Side-chain swaps in a nanobody against a DUF3108 protein

The target is a DUF3108 domain-containing protein from Bacteria candidate phyla.

Target sequence: MRRARSCRWWFSVLAAALSLTWISPLDALLLTLTPRDRDEAMRAGRRSVFDESWGGEWRVDAGAGQAVTVMTPFHRLALAARNSAFQDRELKPRDVEALLKEQTGRLVFWATLRGRRVDFARYYVPALVAGREEIKASFSQNERTALRDEGGQYTARCQYVFPMESLDPRATVTLLVRDAEEQVVAKFTVDLSAMR

Starting nanobody, numbered sequentially along the chain: QVQLQESGGGLVQAGGSLRLSCAASGRHAIINEAGWFRQAPGKEREFVAAIDESPGTTNYADSVKGRFTISRDNAKNTVYLQMNSLKPEDTAVYYCAAKIKENKGIIDVYWGQGTQVTVSS

Backbone model:
């Protein structure tokens, strides 16, 4: 955790890359990636490989150690490119096509949830609120046996998938998670206009 | 939160050997691919060695081929770098990096804080 001896030169380079806030105000959810969008995602991913803090564009924190990472087509491709750059490898066009075919039409939420029991998330049910509509997940998978963390609570990773074709790419949506008694146990406010 | 912790660095004479270790801590996470990078003073971070998830395909920078060996112990969720025939030009901070998949979820790249290796002539 001690990166206090930051070299001025290296931080200047990283700071310059991180200080380009133009991406945030102009970003919005891309339902379909044009060839230019694909090139941009791959370039963003490759440039990010040494950036430990990369990915904040798609992260929504709800406090108390709970968060969700939103997987969009752009994020999925950028992450794949970042992972390939790890060994200086290029994504093949075939792999890009397969990845996007798998992701098309889907908005994926990876939730990190916390609770007091090892099986706390087992029966959780997500919903996505868009305007006045409540959308059911097309796929839901809760970690059945949560991991005990340092504070004596439990952490579970859950995957929730929703259809995305009808979503307004500049809207704010709410991911709700309910328990078996239909009580809301987690709530994430997701600004689609702040992420690609 | 997933963290990587390097150990095994230190001061060694030229021609000597060191073994670096990199262990994942925090949440249980499956190391997919892992690698070692190094950064000498005034230079950019450079690739040293990498190992794939399985069957253990390895890749090395030309400057270390034949001298360094990367390996992994999946039971301990740990990656190793055996450094033999060390030279003064191997002096650097060595960083572990790993592609880590949590459950069936996202694979991302994580970095350790680094460990100093100093090779005296």
């Amino acid at each position: 955790m001690r990166r206090a001896r930051s070299c001025r030169w290296w931080f200047s380079v990283l700071a310059a890359a991180l200080s380009l806030t133009w991406i945030s105000p102009l970003d919005a959810l891309l339902l379909t990636l044009t060839p230019r969008d694909r090139d941009e995602a791959m370039r963003a991913g490759r440039r990010s490989v040494f950036d430990e803090s990369w990915g904040g564009e798609w992260r929504v924190d709800a406090g108390a150690g709970q968060a969700v990472t939103v997987m969009t087509p752009f994020h999925r491709l950028a992450l794949a490119a970042r992972n390939s750059a790890f060994q200086d490898r290029e994504l093949k066009p075939r792999d890009v096509e397969a990845l996007l075919k798998e992701q098309t039409g889907r908005l994926v939420f990876w939730a990190t949830l916390r609770g007091r029991r090892v099986d706390f998330a087992r029966y959780y049910v997500p919903a996505l609120v868009a305007g006045r509509e409540e959308i059911k997940a097309s796929f839901s998978q809760n970690e059945r046996t949560a991991l005990r963390d340092e504070g004596g609570q439990y952490t579970a990773r859950c995957q929730y998938v929703f259809p995305m074709e009808s979503l307004d790419p500049r809207a704010t949506v709410t991911l709700l998670v309910r328990d078996a008694e239909e009580q809301v146990v987690a709530k994430f406010t997701v600004d689609l206009s702040a992420m690609r | 939160q997933v963290q990587l912790q390097e150990s095994g660095g230190g001061l060694v004479q030229a021609g000597g050997s060191l073994r670096l270790s990199c262990a994942a801590s925090g949440r249980h996470a499956i190391i997919n691919e892992a690698g070692w990078f190094r950064q000498a003073p005034g230079k950019e971070r450079e690739f040293v060695a990498a190992i794939d998830e399985s069957p253990g395909t390895t890749n090395y920078a030309d400057s270390v081929k034949g001298r360094f060996t990367i390996s992994r112990d999946n039971a301990k969720n740990t990656v190793y770098l055996q450094m033999n025939s060390l030279k003064p030009e191997d002096t650097a901070v060595y960083y572990c990096a790993a592609k880590i998949k949590e459950n069936k979820g996202i694979i991302d790249v994580y970095w350790g804080q680094g460990t100093q290796v100093t090779v005296s002539s």

Everything we say here about structures and binding comes from computational prediction, and none of it is measured.

Mutant 1. D108N is predicted to perform worse against the target than its parent, the best design so far, which here is the starting nanobody. Asp108, in the binder's CDR3, lies against Leu79 and forms a salt bridge with Arg82, both in a target helix. Asparagine has nearly the same shape but no charge, and with it the model cannot place the binder reliably. We can infer that the charge helps at this stage, and we keep Asp108.

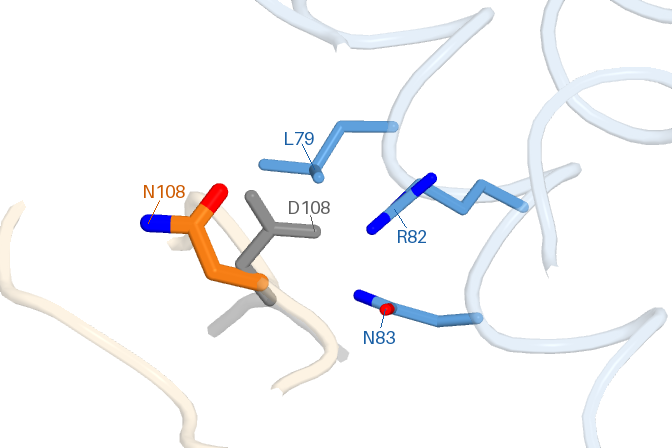
D108N laid onto the parent's pose, with the old side chain in gray, the new one in orange, and the target's Leu79, Arg82 and Asn83 in blue. In every panel, a dashed line is a polar contact in that particular model; the text counts only contacts that most of the models share.

Mutant 2. For R27E+G105E+V109Y, the modeled complex suggests tighter binding than the parent's. In CDR1, the swap at 27 gives up a salt bridge with the target's Glu143 and finds no lasting replacement. In CDR3, Gly105 only grazes the target's Trp110, whereas Glu105 rests against that ring and pairs its charge with the target's Arg157. Tyr109 keeps valine's contact with the target's Phe86 and extends to Asn83. Elsewhere, the binder's Asn59 gains hydrogen bonds to the target backbone at Gln87 and Asp88, while its Trp111 loses one to Val49. The added CDR3 contacts plausibly outweigh the losses, though no single swap can take the credit. This mutant becomes the parent.

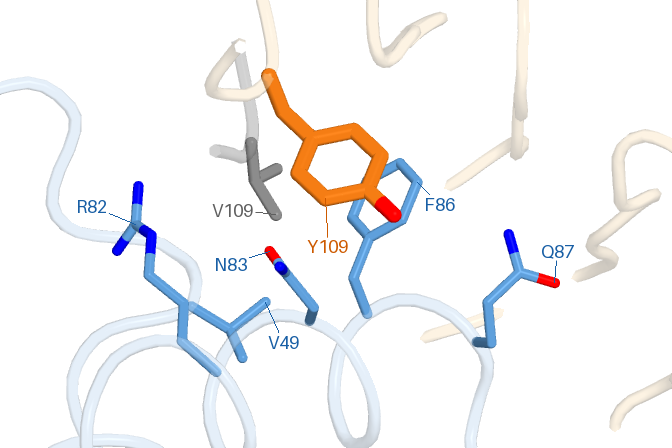
V109Y, shown with the target's Val49, Arg82, Asn83, Phe86 and Gln87.

Mutant 3. With A50N+D108W, predicted binding goes down sharply. Ala50, in CDR2, sits against the target's Gln87, and Asp108 still pairs with the target's Arg82. The mutant has no trustworthy placement, so we have no new contacts to read. Asparagine may crowd a spot suited to a methyl group, and tryptophan trades a charge for a bulky ring. Either could be responsible, and we keep neither.

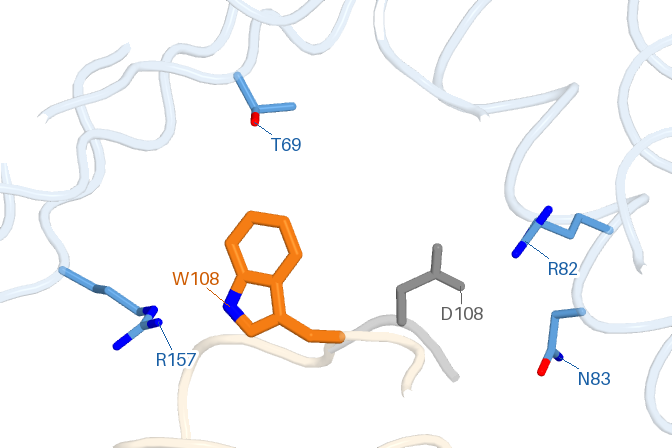
D108W, shown with the target's Thr69, Arg82, Asn83 and Arg157.

Mutant 4. G35S+Y109A is one to drop, as it is expected to bind far worse than the parent. Gly35, in CDR1, has no consistent contact with the target, while Tyr109 covers the target's Asn83 and Phe86. Again the model finds no dependable arrangement. Cutting tyrosine back to alanine probably uncovers the phenylalanine ring, but serine also adds a side chain where there was none, and we cannot separate the effects.

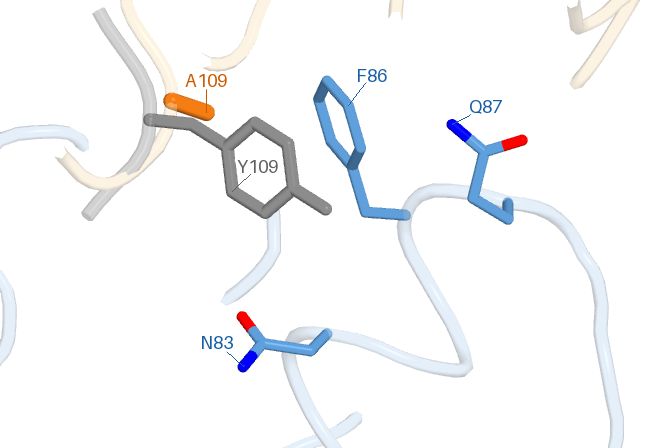
Y109A, shown with the target's Asn83, Phe86 and Gln87.

Mutant 5. I106L+Y109I yields a binder predicted to grip the target more firmly than the parent does. Both swaps are in CDR3. Leu106 stays on the target's Trp110 but lets go of Met71. Ile109 stays on the target's Phe86 and exchanges Asn83 for Arg82, so a branched aliphatic side chain can evidently stand in for the ring. The binder's Glu27 now hydrogen-bonds to the target backbone at Glu150, although it also meets the like charge of Asp149. Several polar links disappear, including the one from the binder's Asp108 to Arg82, so that salt bridge is not indispensable. A better nonpolar fit may explain the gain, but the contacts do not settle it. We carry both swaps forward.

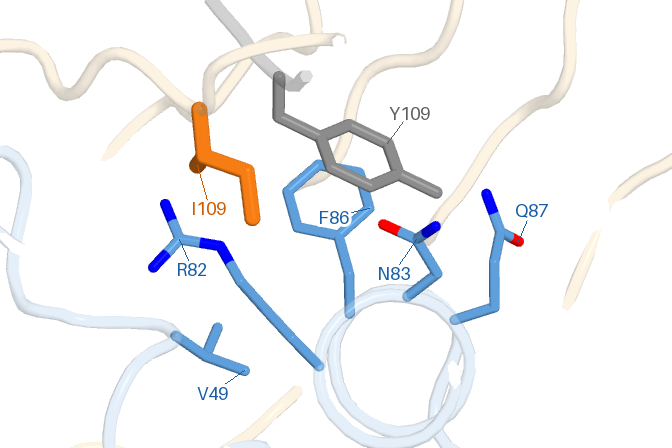
Y109I, shown with the target's Val49, Arg82, Asn83, Phe86 and Gln87.

Mutant 6. In the I51P mutant, the modeled interaction with the target is weakened. Position 51, in CDR2, only brushes the target's Gln87, whether it holds isoleucine or proline. Its neighbors do change: Ala50 loses its contact with Gln87, and Asp52 regains a salt bridge with the target's Arg89. Proline restricts the backbone and cannot donate a backbone hydrogen bond, so it may distort this stretch of the binder. Ile51 stays.

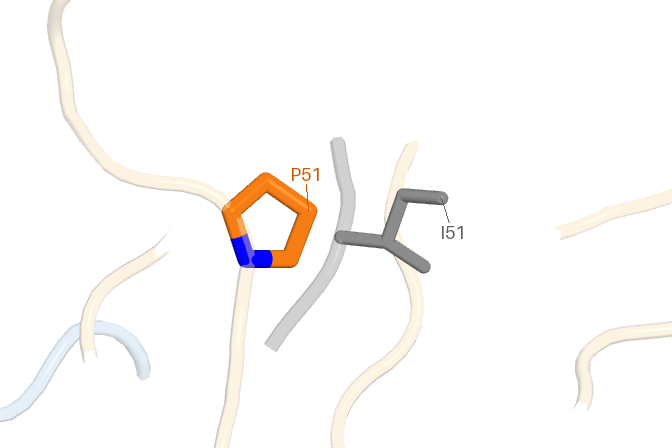
I51P, with no target residue near enough to be drawn.

Mutant 7. Against the target, L106Y is predicted to perform far worse than the parent. Leu106, in CDR3, nestles against Trp110 on a target strand. Tyrosine loses that contact and makes only a glancing one with the target's Leu79. Since isoleucine and leucine both sit well here, the likely reading is that the site accepts a compact aliphatic group and cannot seat a long, rigid ring. We keep the leucine.

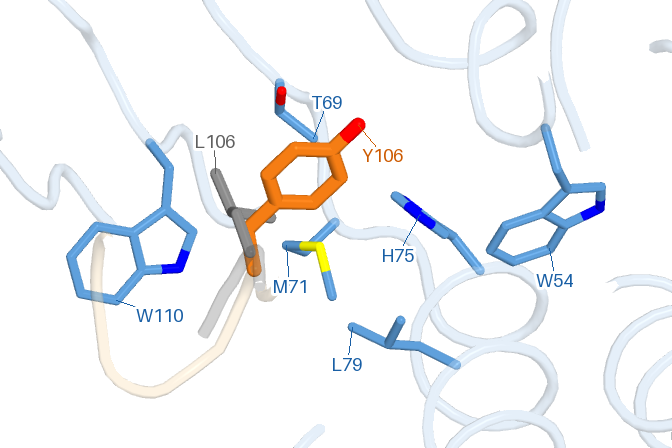
L106Y, shown with the target's Trp54, Thr69, Met71, His75, Leu79 and Trp110.

Mutant 8. For A97V+A98L, the modeled complex suggests much looser binding than the parent's. At the base of CDR3, Val97 touches the target's Phe86 just as alanine does, while Leu98 loses alanine's faint contact with that ring. The whole binder shifts. Its Glu27 moves from the target's Asp149 and Glu150 to Leu147, and its framework Phe47 comes off the target's Gln87. New contacts, such as a hydrogen bond from the binder's His28 to the target's Glu143, do not compensate. The extra bulk probably disturbs how the loop sits, and both alanines stay.

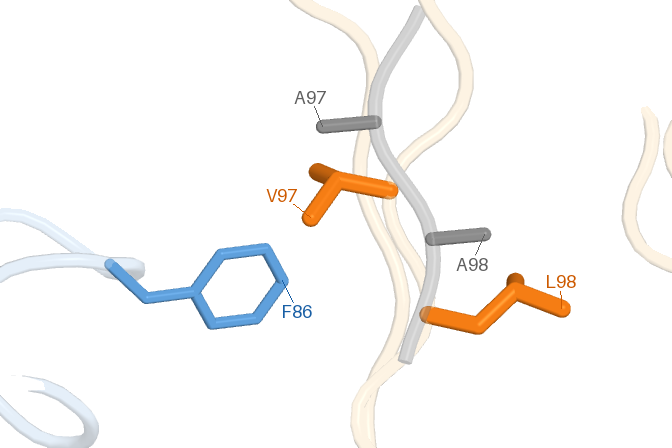
A97V+A98L, shown with the target's Phe86.

Mutant 9. With E27D+I109D, predicted binding falls steeply, and the model cannot settle on a complex. In the parent, Glu27 reaches the target's Asp149 and the backbone of Glu150, and the shorter aspartate may fall short. Ile109 lies against the target's Arg82 and Phe86. An acid beside an arginine might sound attractive, but it would also press a charge against the phenylalanine ring. That seems the likelier cost, although the swaps are not tested apart. We discard both.

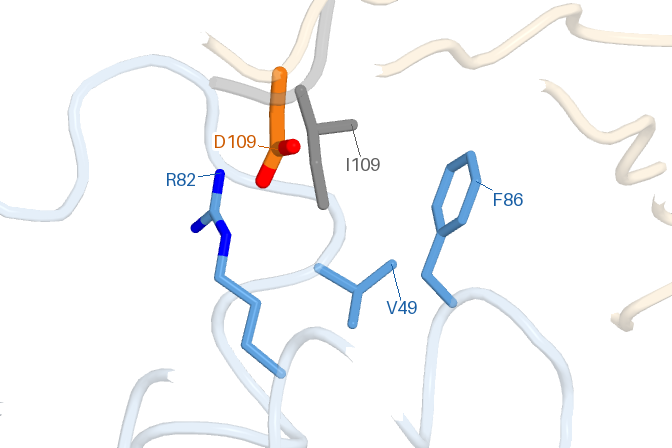
I109D laid onto the parent's pose, with the target's Val49, Arg82 and Phe86.

Mutant 10. G35E is another to drop, with expected binding far below the parent's. Gly35 of CDR1 now just skims the target's Phe86, and with glutamate in its place no credible complex emerges. A long, charged side chain probably has neither room nor a partner beside that ring. A need for free space here would also fit the earlier mutant containing G35S. We keep the glycine.

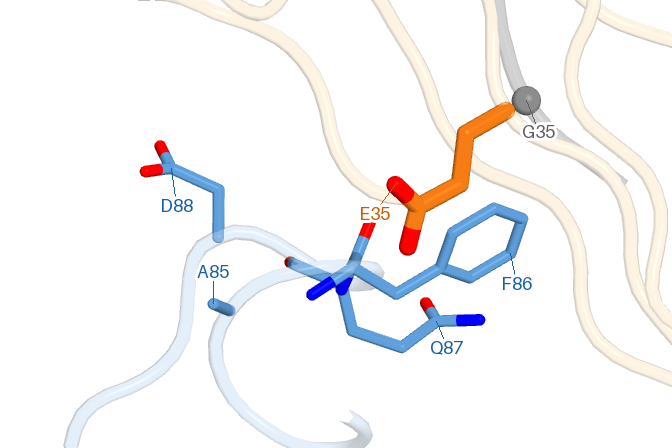
G35E laid onto the parent's pose, with the target's Ala85, Phe86, Gln87 and Asp88.

Mutant 11. E33D+K99L gives a binder predicted to hold the target more firmly than the parent does. In CDR1, Asp33 preserves glutamate's hydrogen bond to the target's Gln87 and adds contact with Phe86. In CDR3, Lys99 touches the target's Phe86, whereas Leu99 touches both Phe86 and Asn83. Leucine offers the ring a nonpolar surface without a charge to bury, which may be part of the benefit. Farther along the loop, Glu102 gains a backbone hydrogen bond with the target's Arg157, while Asn103 leans on the target's Trp110 and Glu105 hydrogen-bonds to it. The two swaps go forward together in the new parent.

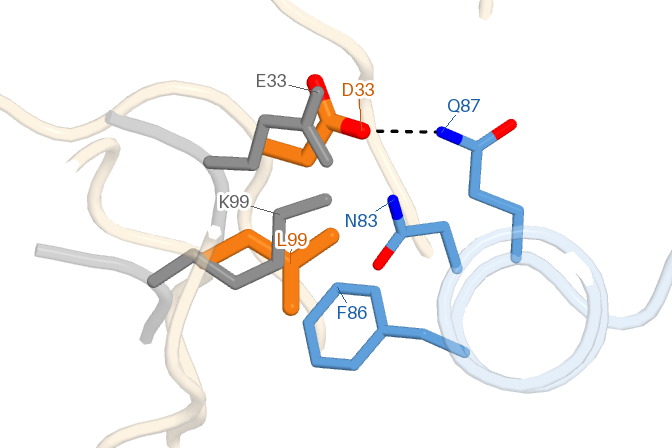
E33D+K99L, shown with the target's Asn83, Phe86 and Gln87.

Mutant 12. In D52L+E102D+E105D, the modeled interaction is greatly weakened. Leu52, in CDR2, makes fuller contact with the target's Gln87 and Arg89 than aspartate does. In CDR3, however, Asp102 and Asp105 still touch the target's Arg157 and Trp110, respectively, but lose their hydrogen bonds to them. The binder's Phe47 also leaves the target's Gln87, and its Asn59 loses the bond to the backbone of Asp88. Even the return of the salt bridge between the binder's Asp108 and Arg82 does not rescue it. Shortening the acids may spoil the loop's fit, or the leucine may displace its neighbors. The parent stands.

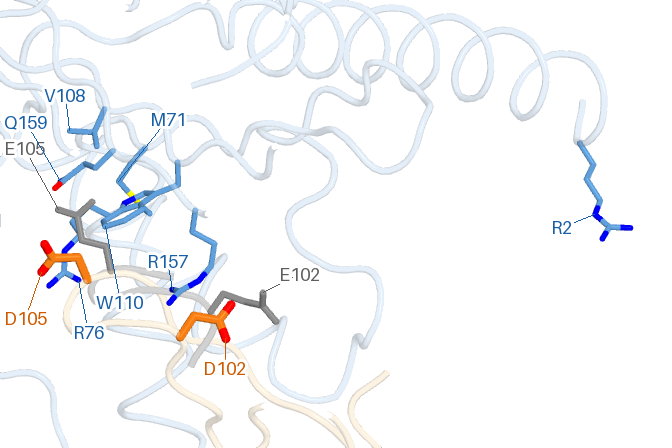
E102D+E105D, shown with the target's Arg2, Met71, Arg76, Val108, Trp110, Arg157 and Gln159.

Mutant 13. Against the target, L99F+Y110R is predicted to perform about on par with the parent. In CDR3, Phe99 covers the target's Asn83 and Phe86 as leucine does, and the binder's position 110 has no lasting target contact as either tyrosine or arginine. The binder shifts, gaining a hydrogen bond from its Asp33 to the target's Asn83, among other contacts, but losing those from Glu102 to Arg157 and from Glu105 to the target's Trp110. These changes appear to cancel, so we stay with the parent.

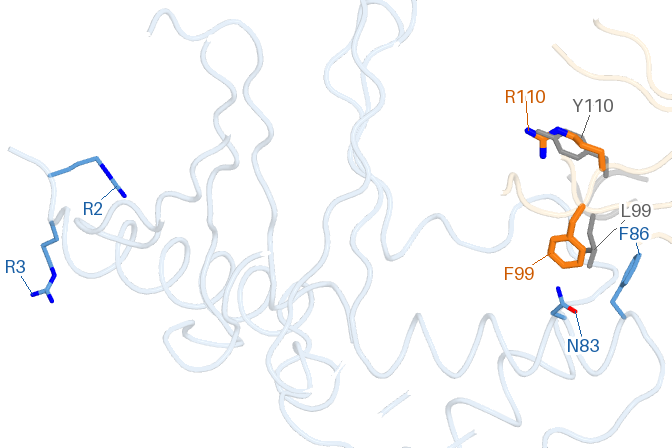
L99F+Y110R, shown with the target's Arg2, Arg3, Asn83 and Phe86.

Mutant 14. For I30S, the modeled complex suggests tighter binding than the parent's. Neither isoleucine nor serine at this CDR1 position keeps hold of the target. The differences appear in CDR3, where Ile107 settles against the target's Leu79, Arg82 and Asn83, and Glu102 loses its backbone hydrogen bond with Arg157. A small polar residue may let the loops sit differently, but the contacts do not tell us how. Ser30 joins the parent.

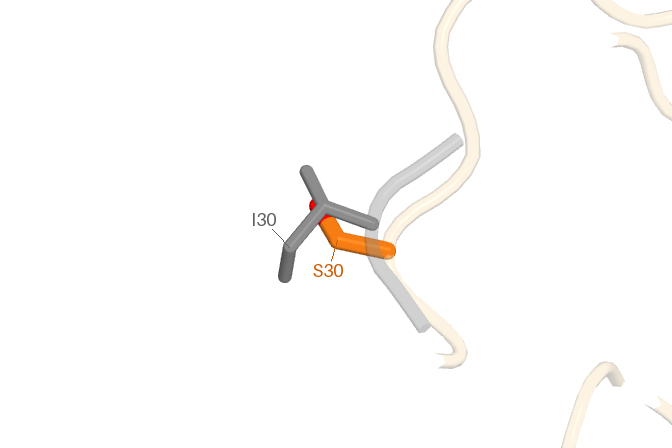
I30S, with no target residue close enough to appear.

Mutant 15. With E102L+I107T, predicted binding goes up. Both swaps are in CDR3. Glu102 has a salt bridge with the target's Arg157 in this parent, and Leu102 exchanges it for a backbone hydrogen bond to the same residue. Thr107 gives up isoleucine's contacts with the target's Leu79 and Arg82, but stays against Asn83 and hydrogen-bonds to it. Threonine keeps the branched shape while offering a hydroxyl to the amide, so well-placed hydrogen bonds may be worth more here than the contacts lost. We adopt the pair without knowing which matters more.

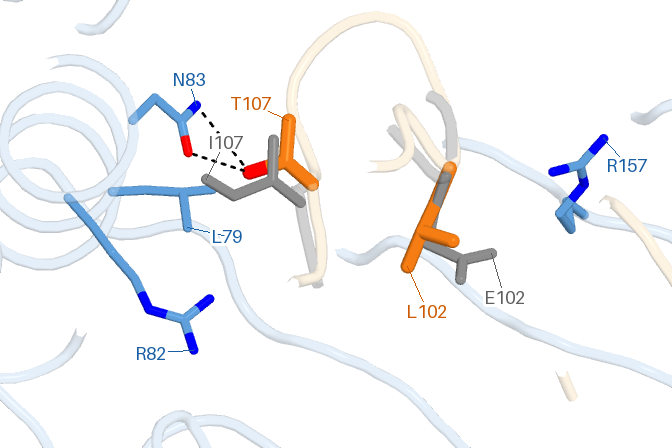
E102L+I107T, shown with the target's Leu79, Arg82, Asn83 and Arg157.

Mutant 16. A97F is one to drop, as it is expected to bind less well than the parent. At the base of CDR3, phenylalanine touches the target's Phe86 as alanine does. The binder's Trp111 gains contact with that ring too, and its Glu105 reaches the target's Met71. But the binder's Asp33 and Phe37 both lose Phe86, and its Leu99 loses the target's Asn83. The larger residue seems to crowd out its neighbors, which would also fit the mutant containing A97V. We keep Ala97.

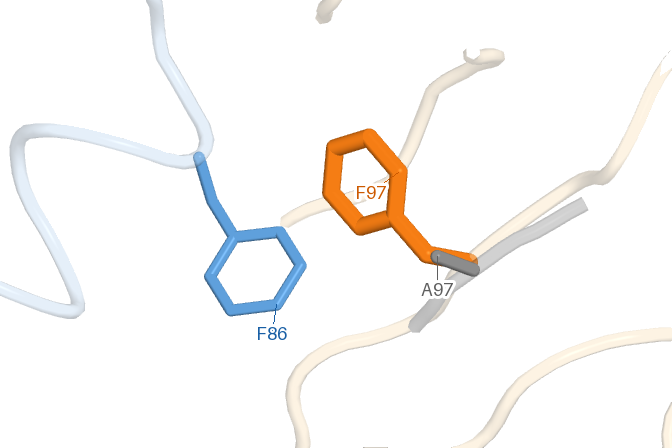
A97F, shown with the target's Phe86.

The best design overall is mutant 15, which differs from the start by R27E+I30S+E33D+K99L+E102L+G105E+I106L+I107T+V109I. It is predicted to bind far better than the starting nanobody, and its interface is modeled with confidence.

Final sequence: QVQLQESGGGLVQAGGSLRLSCAASGEHASINDAGWFRQAPGKEREFVAAIDESPGTTNYADSVKGRFTISRDNAKNTVYLQMNSLKPEDTAVYYCAALIKLNKELTDIYWGQGTQVTVSS

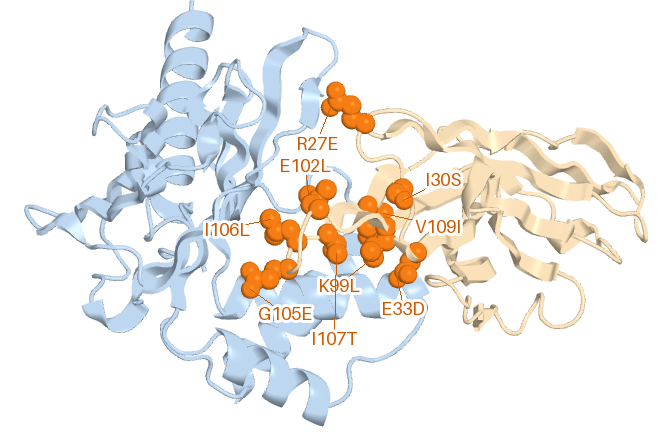
The whole final complex, with the target in pale blue, the binder in pale orange, and side chains that differ from the start as orange spheres.

So what does this target want from a binder? Above all, the predictions favor a close, mostly nonpolar fit around the target's Phe86, supplied by the binder's Asp33, Phe37, Ala97, Leu99 and Ile109. Position 109 does well with a sizeable hydrophobic side chain, and 99 with leucine or, apparently, phenylalanine, while 35 and 97 are best left small. The binder's framework extends this surface, with Phe37, Arg45 and Trp111 against the target's Phe50, and Phe47 against Gln87 and Asp88.

At a second patch, the predictions favor a compact aliphatic residue at the binder's position 106, against the target's Thr69, Met71 and Trp110. Beside it, the binder's Asn103 rests on Trp110, and its Glu105 both hydrogen-bonds to that residue and forms a salt bridge with the target's Arg76. Other favored hydrogen bonds run from binder to target: Asp33 to Gln87, Thr107 to Asn83, the Leu102 backbone to Arg157, Asn59 to the backbone of Gln87 and Asp88, and Trp111 to the backbone of Val49. Away from the target, serine is favored over isoleucine at 30.

The single swaps the predictions disfavor are glutamate at 35, proline at 51, phenylalanine at 97, tyrosine at 106 and, at least in the starting design, asparagine at 108. Alanine or aspartate at 109, added bulk at 50 or 98, tryptophan at 108, and aspartate at 102 or 105 are suspect, though seen only in combinations. An extra salt bridge or a bigger side chain does not by itself improve predicted binding, so ask of each swap what it does to the contacts around it.